# Nanobody design against an S4 domain protein

The starting design was a 123-residue nanobody (VHH) modelled against an RNA-binding S4 domain-containing protein from Alphaproteobacteria. All structures here were computational predictions, and outcomes were computed from their interfaces rather than measured.

Starting nanobody: EVKLVESGGGLVQPGGSLRLSCAASGGSSRVLREGWYRQTPGKQRDLVADISYNGAIFYGDSVKGRFTISRDNTKNTVYLQMNSLKPEDTAVYYCARRTLVLVGGRYVGFRYWGQGTQVTVSS

Target: MADAPERIRIDKWLWHARFCKTRALAQELVSGKRVRVNGARIDKPGRAVGPGDVLTLRLGTDVRLVRVLDCGERRGPASEAQTLYEPLDPEP

A model of the two together, with the target as the first chain:
Amino acid sequence: MADAPERIRIDKWLWHARFCKTRALAQELVSGKRVRVNGARIDKPGRAVGPGDVLTLRLGTDVRLVRVLDCGERRGPASEAQTLYEPLDPEP
Amino acid sequence: EVKLVESGGGLVQPGGSLRLSCAASGGSSRVLREGWYRQTPGKQRDLVADISYNGAIFYGDSVKGRFTISRDNTKNTVYLQMNSLKPEDTAVYYCARRTLVLVGGRYVGFRYWGQGTQVTVSS
């Protein structure tokens, strides 16, 4: 038996995954058009994302490309947060 | 398609031990997390323990130190060793597996459940 695919607000996910220290900062990042979901720029912090989606995140001088793996249950420690995504950007 | 089969539940006295097994078969999918939930009537399923794809383990606060989750990749089986059982551990225990499945050129996340196994802790 399988559940329907899980979805979460992107502002909450960015906070769970520790890309943003607070929900407010995550909302500002999305509203500031610094996030793409599957190649499309978005501006609504409540946009739903889920496992499989590819995010492009402009974090100050850094740009990260990641695949969402899990919505997460809470904002946990860094080791837990890292299980919520996999990097897609090249390593040095 | 993934099939999950739980075993090892039963009736046990307080302080006792049980070992649950979850054998997985079928499907060619990328496993993200696998583990155990439990549910009492009228409540939502609570996460008991899981193992993520990179080996990170999580335990719920109420079972930490008493339960141990483990995985045998050669048997595609996940275990939950439950020690020092208490009446409040009484529940139906479900095995769950979260996967990524490629659908039309995109990955989609699914969560699969077993049928559940009853654990009853009572004197």

Numbering runs sequentially along each chain, not by an antibody scheme. Residues belong to the nanobody unless labelled as the target's.

At the start, L32 in CDR1 and Y53 in CDR2 rested against target L69, while R33 paired with target D70. In CDR3, R98 formed salt bridges with target E6, D70 and E73, and L100 lay against target P51. Residues R111 to W113 ran alongside the target's N-terminus.

## CDR1 and its companion sites around target L69 and T83

For binding to the target, R30E+F110T was predicted to be detrimental. R30 had formed a salt bridge with target E86 despite lying near the positive target R67, and F110 had leaned on target P5. The variant could not be placed reliably, so its contacts were unknown. Reversing the charge or losing the aromatic ring could each have been responsible. The starting design remained the incumbent, meaning the best so far and the base for the next swaps.

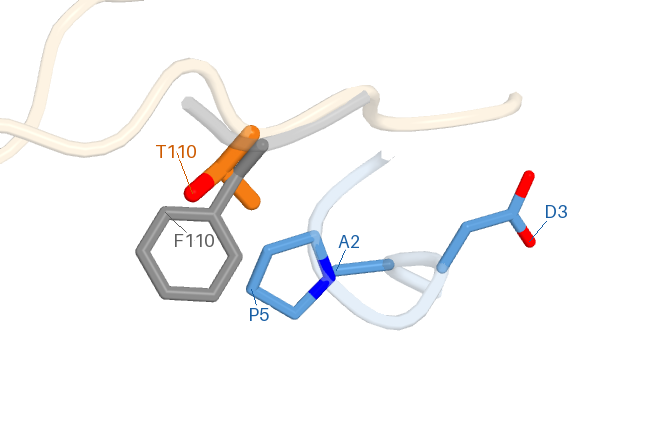
F110T overlaid on the earlier design's pose, with the old side chain gray, the new one orange and target A2, D3 and P5 blue. Dashes in these pictures mark polar contacts in a single prediction; the description keeps to bonds found in a majority of the models.

In terms of predicted binding, R30Y+S52E was a step backward from the incumbent. Tyrosine could not replace the salt bridge from R30 to target E86, and glutamate put a longer, charged side chain where S52 had fitted against target T83. No dependable model of the complex emerged to show which mattered.

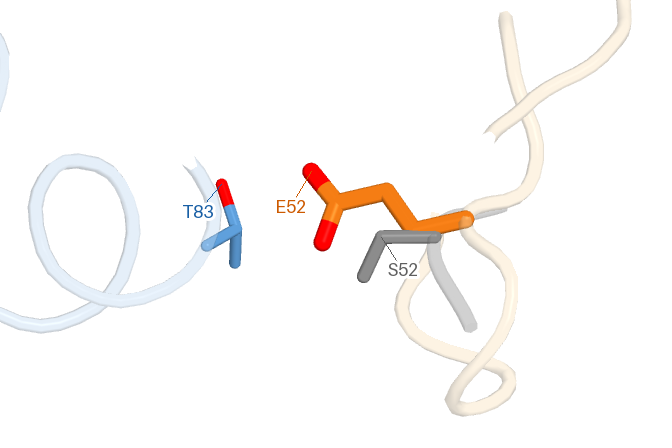
S52E beside target T83.

R30E+S52N pushed computed binding downward. Its placement was also uncertain. Glutamate at position 30 might have attracted target R67, but it would also have faced target E86, the former salt bridge partner. Asparagine meanwhile added bulk next to target T83, so the loss could not be assigned to charge alone.

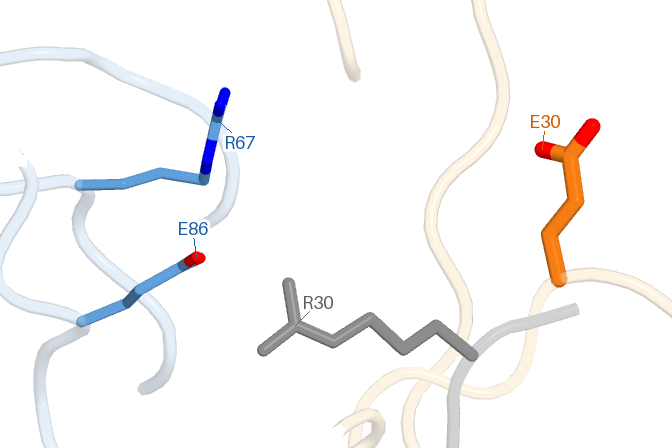
R30E with target R67 and E86.

The R33K variant was expected to bind about as strongly as the incumbent, and was not kept. Arginine had packed against target D70, formed a salt bridge with it and hydrogen-bonded to target T83. Lysine retained only the salt bridge, which suggested that positive charge was the main contribution here.

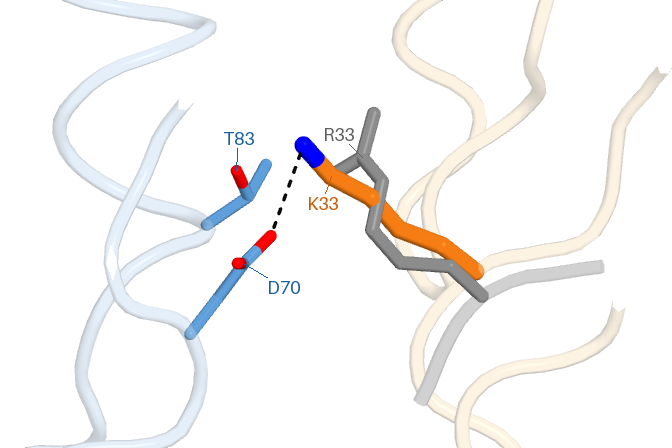
R33K with target D70 and T83.

L32I was predicted to benefit binding, and this design became the incumbent. Both side chains rested against target L69, while elsewhere W113 lost its packing against target D3. Isoleucine branches closer to the backbone and may have fitted this hydrophobic spot better, but the contacts alone did not explain the gain.

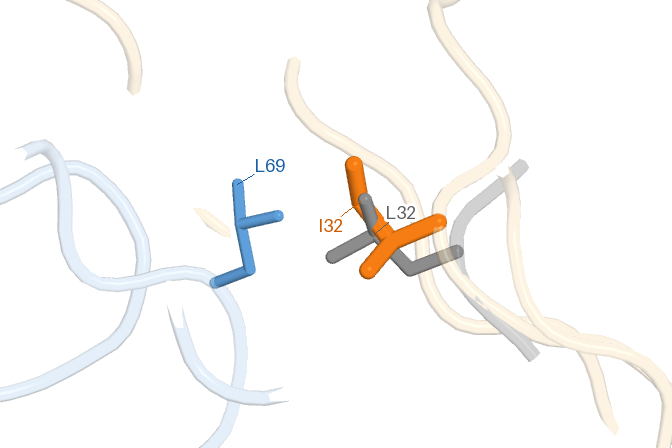
L32I next to target L69.

In modelled binding, R33K+A56V+F58Y was an improvement over the incumbent, and all three swaps were carried forward. K33 kept the salt bridge with target D70 but dropped the hydrogen bond to target T83. V56 settled against target T83, which alanine had only grazed. Y58 lay against target R74, whereas phenylalanine had met target E80 and T83. W113 regained its packing against target D3, and Y53 lost a hydrogen bond to the backbone of target Y85. Since R33K alone had been neutral earlier, the CDR2 swaps were the likelier source of the gain, though neither was isolated.

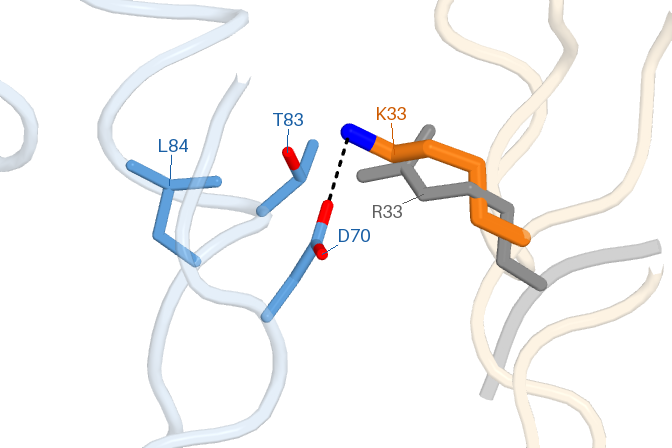
R33K among target D70, T83 and L84.

## CDR3 along target P51 and the N-terminus

L100I+Y112H moved predicted binding downward. I100 kept leucine's contact with target P51 and also reached target L69, and V108 gained packing against target P5. However, H112 made no lasting contact where tyrosine had met target A2, and R111 lost its salt bridge with target D3. A looser hold on the target's N-terminus may have outweighed the added packing.

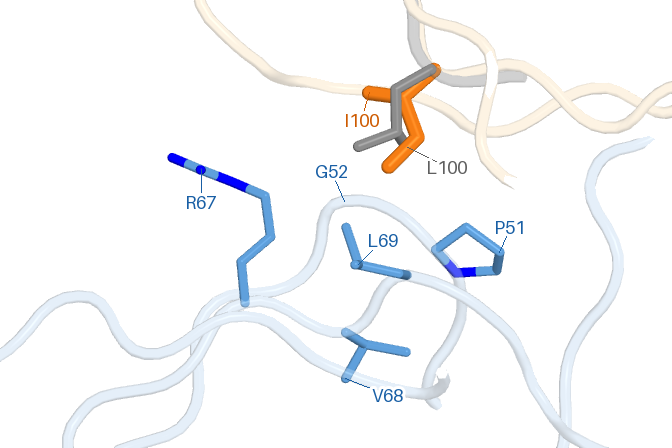
L100I with target P51, G52, R67, V68 and L69.

The I32K+L100W variant was expected to bind far less strongly than the incumbent. I32 and L100 had covered the nonpolar target L69 and P51, respectively, and the variant had no trustworthy placement. Burying a lysine charge is costly, and tryptophan needs much more room than leucine, so either swap could have disrupted this patch.

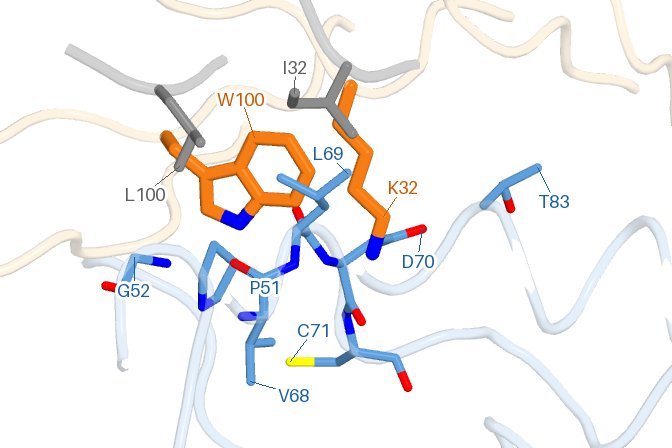
I32K+L100W overlaid on the earlier design's pose, with target residues including P51, L69, D70 and T83.

For binding, Y107L was computed to be neutral, and the incumbent stood. Leucine lay against target R67 as tyrosine had, while V108 and F110 gained packing against target P5. The aromatic ring seemed dispensable when another hydrophobic side chain took its place.

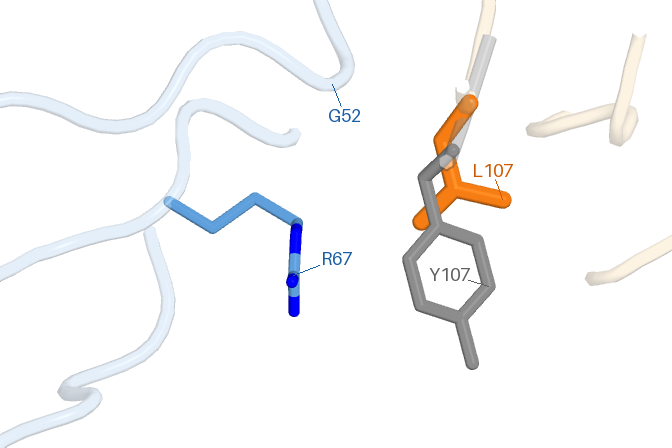
Y107L near target G52 and R67.

R111N was neither a gain nor a loss in predicted binding, and was not retained. Asparagine preserved the backbone hydrogen bond with target D3 and met target P5, but gave up the salt bridges to target D3 and E6 and the packing against the latter. W113 shifted its packing from target D3 to target M1. The salt bridge from R98 to target E6 and the backbone hydrogen bond from G109 to target P51 also disappeared. The contacts did not explain why these losses cost so little, though backbone pairing may have been enough to hold this stretch.

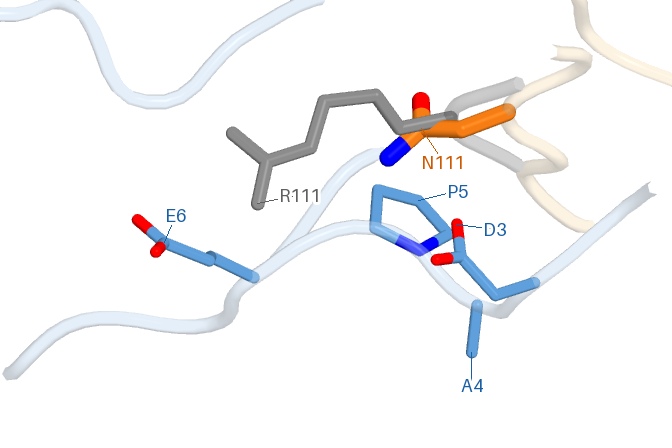
R111N alongside target D3, A4, P5 and E6.

L100R drove computed binding sharply downward. Leucine had sat against target P51, and with arginine the nanobody could not be positioned with confidence. As a lone swap, this tied the loss directly to position 100. A long, positive side chain was probably a poor match for a nonpolar site near target R67.

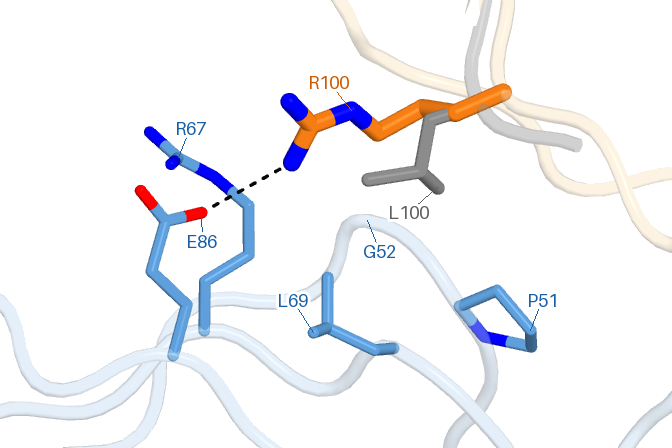
L100R with target P51, G52, R67, L69 and E86.

## Across the CDRs, around target L69 and D70

The I32L+Y58F+V108E variant was predicted to bind less strongly than the incumbent. L32 still met target L69, but F58 only brushed target R74, where tyrosine had packed. E108, like valine, stayed at the fringe of target P5 and P51. Undoing the favorable L32I swap plausibly contributed, although the looser ring contact and the new charge could also have played a part.

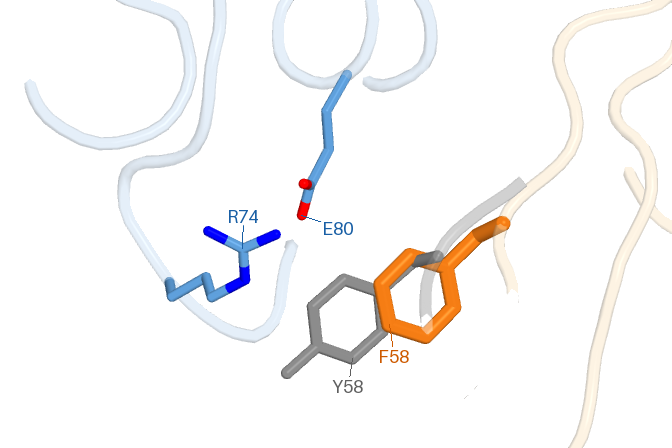
Y58F with target R74 and E80.

K33R+L100D+V108L was predicted to be highly detrimental to binding. In the incumbent, K33 paired with target D70, L100 covered target P51 and V108 made only glancing contact. The new contacts could not be established. Aspartate on the nonpolar patch was the likeliest cause, given the L100R result and the earlier similarity of arginine and lysine at position 33.

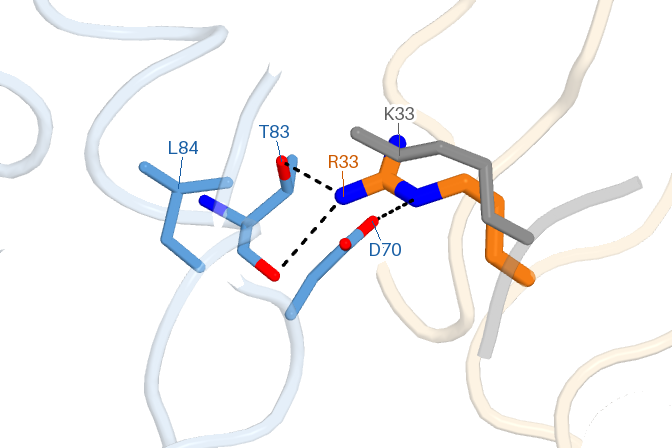
K33R beside target D70, T83 and L84.

In terms of modelled binding, Y53F was level with the incumbent, and tyrosine stayed. Either ring rested against target L69, suggesting that the ring supplied the useful contact and the hydroxyl added little.

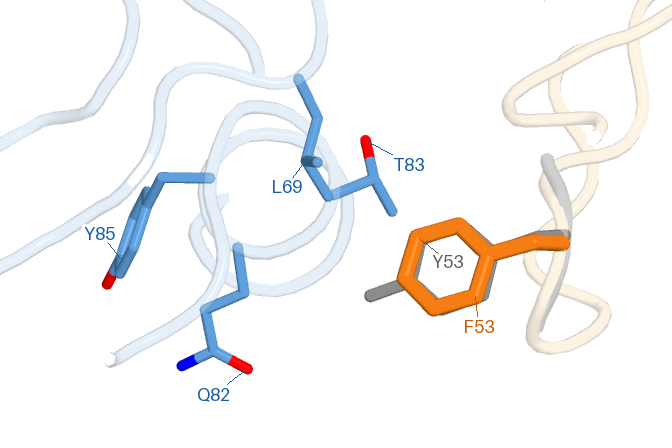
Y53F with target L69, Q82, T83 and Y85.

R30K+Y107N+G109N sent predicted binding steeply downward. Beforehand, R30 had paired with target E86, Y107 had lain against target R67, and G109 had shared a backbone hydrogen bond with target P51. No reliable arrangement was found afterward. Lysine preserved the charge, so lost hydrophobic surface at position 107 or crowding at the former glycine seemed more plausible causes, but the swaps could not be separated.

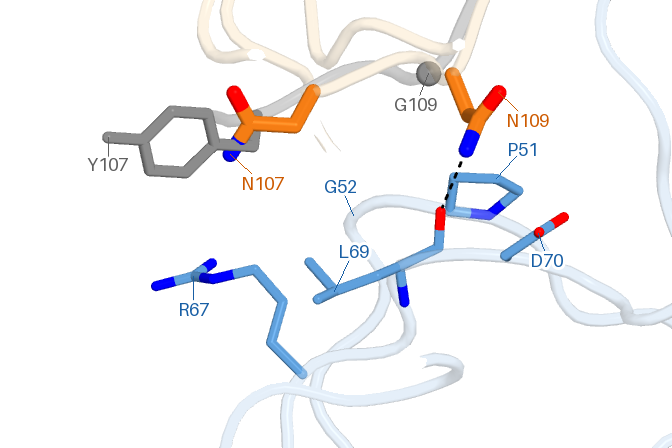
Y107N+G109N near target P51, G52, R67, L69 and D70.

The K33N+S52T+R98Y variant was expected to bind much more weakly than the incumbent. K33 had paired with target D70, R98 with target E6, D70 and E73, and S52 had touched target T83. Although the variant's geometry was unresolved, removing both positive charges from this acidic patch offered a likely explanation. Extra bulk at positions 52 and 98 may have added to the cost.

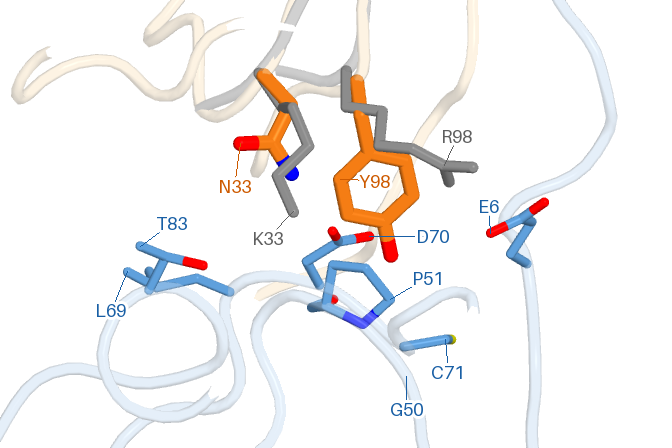
K33N+R98Y overlaid on the earlier design's pose, with target residues including E6, P51, D70 and T83.

For binding to the target, S52A+R98K was computed to be beneficial, and both swaps entered the incumbent. A52 stayed against target T83. K98 kept the salt bridges to target E6 and D70 but not target E73, and both K98 and K33 gained packing against target D70. Lysine may have allowed a closer fit, or alanine may have avoided burying a hydroxyl, but neither swap was tested alone.

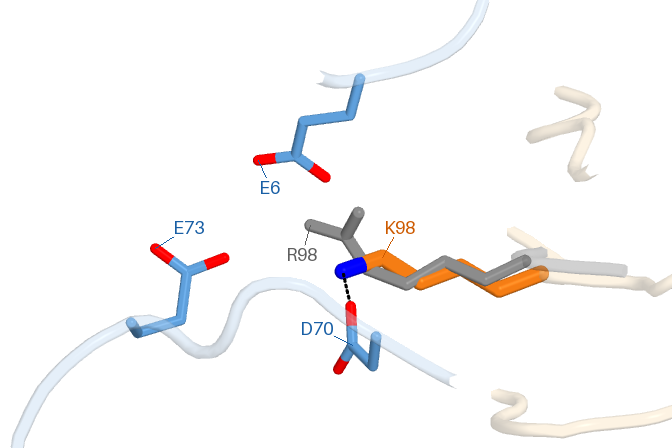
R98K with target E6, D70 and E73.

## The whole interface

The best design overall carried L32I+R33K+S52A+A56V+F58Y+R98K. It was predicted to bind far better than the start, with moderate confidence in its modelled interface.

Final nanobody: EVKLVESGGGLVQPGGSLRLSCAASGGSSRVIKEGWYRQTPGKQRDLVADIAYNGVIYYGDSVKGRFTISRDNTKNTVYLQMNSLKPEDTAVYYCARKTLVLVGGRYVGFRYWGQGTQVTVSS

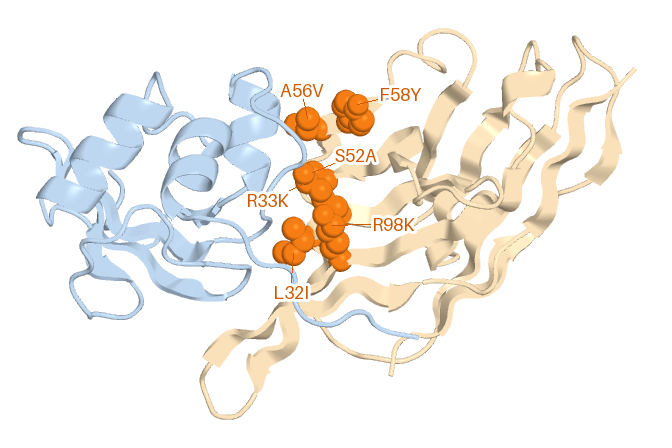
The final complex, with the target pale blue, the nanobody pale orange and side chains that differ from the start as orange spheres.

The predictions favored positive charge beside hydrophobic packing. Lysines at positions 33 and 98 served the acidic patch around target D70 and E6, while isoleucine at 32, an aromatic ring at 53 and leucine at 100 covered target L69 and P51. The favored CDR2 combination placed small nonpolar residues at 52 and 56 against target T83, with tyrosine at 58 against target R74. At the edges, R30 paired with target E86, and residues 111 to 113 held the target's N-terminus, partly through backbone hydrogen bonds. Leucine at 107 and asparagine at 111 were tolerated.

The clearest thing to avoid was charge at position 100. On the less direct evidence of combined swaps, the predictions also disfavored neutralizing positions 33 and 98, putting charge at 32, enlarging 52, or replacing R30, G109 or Y112.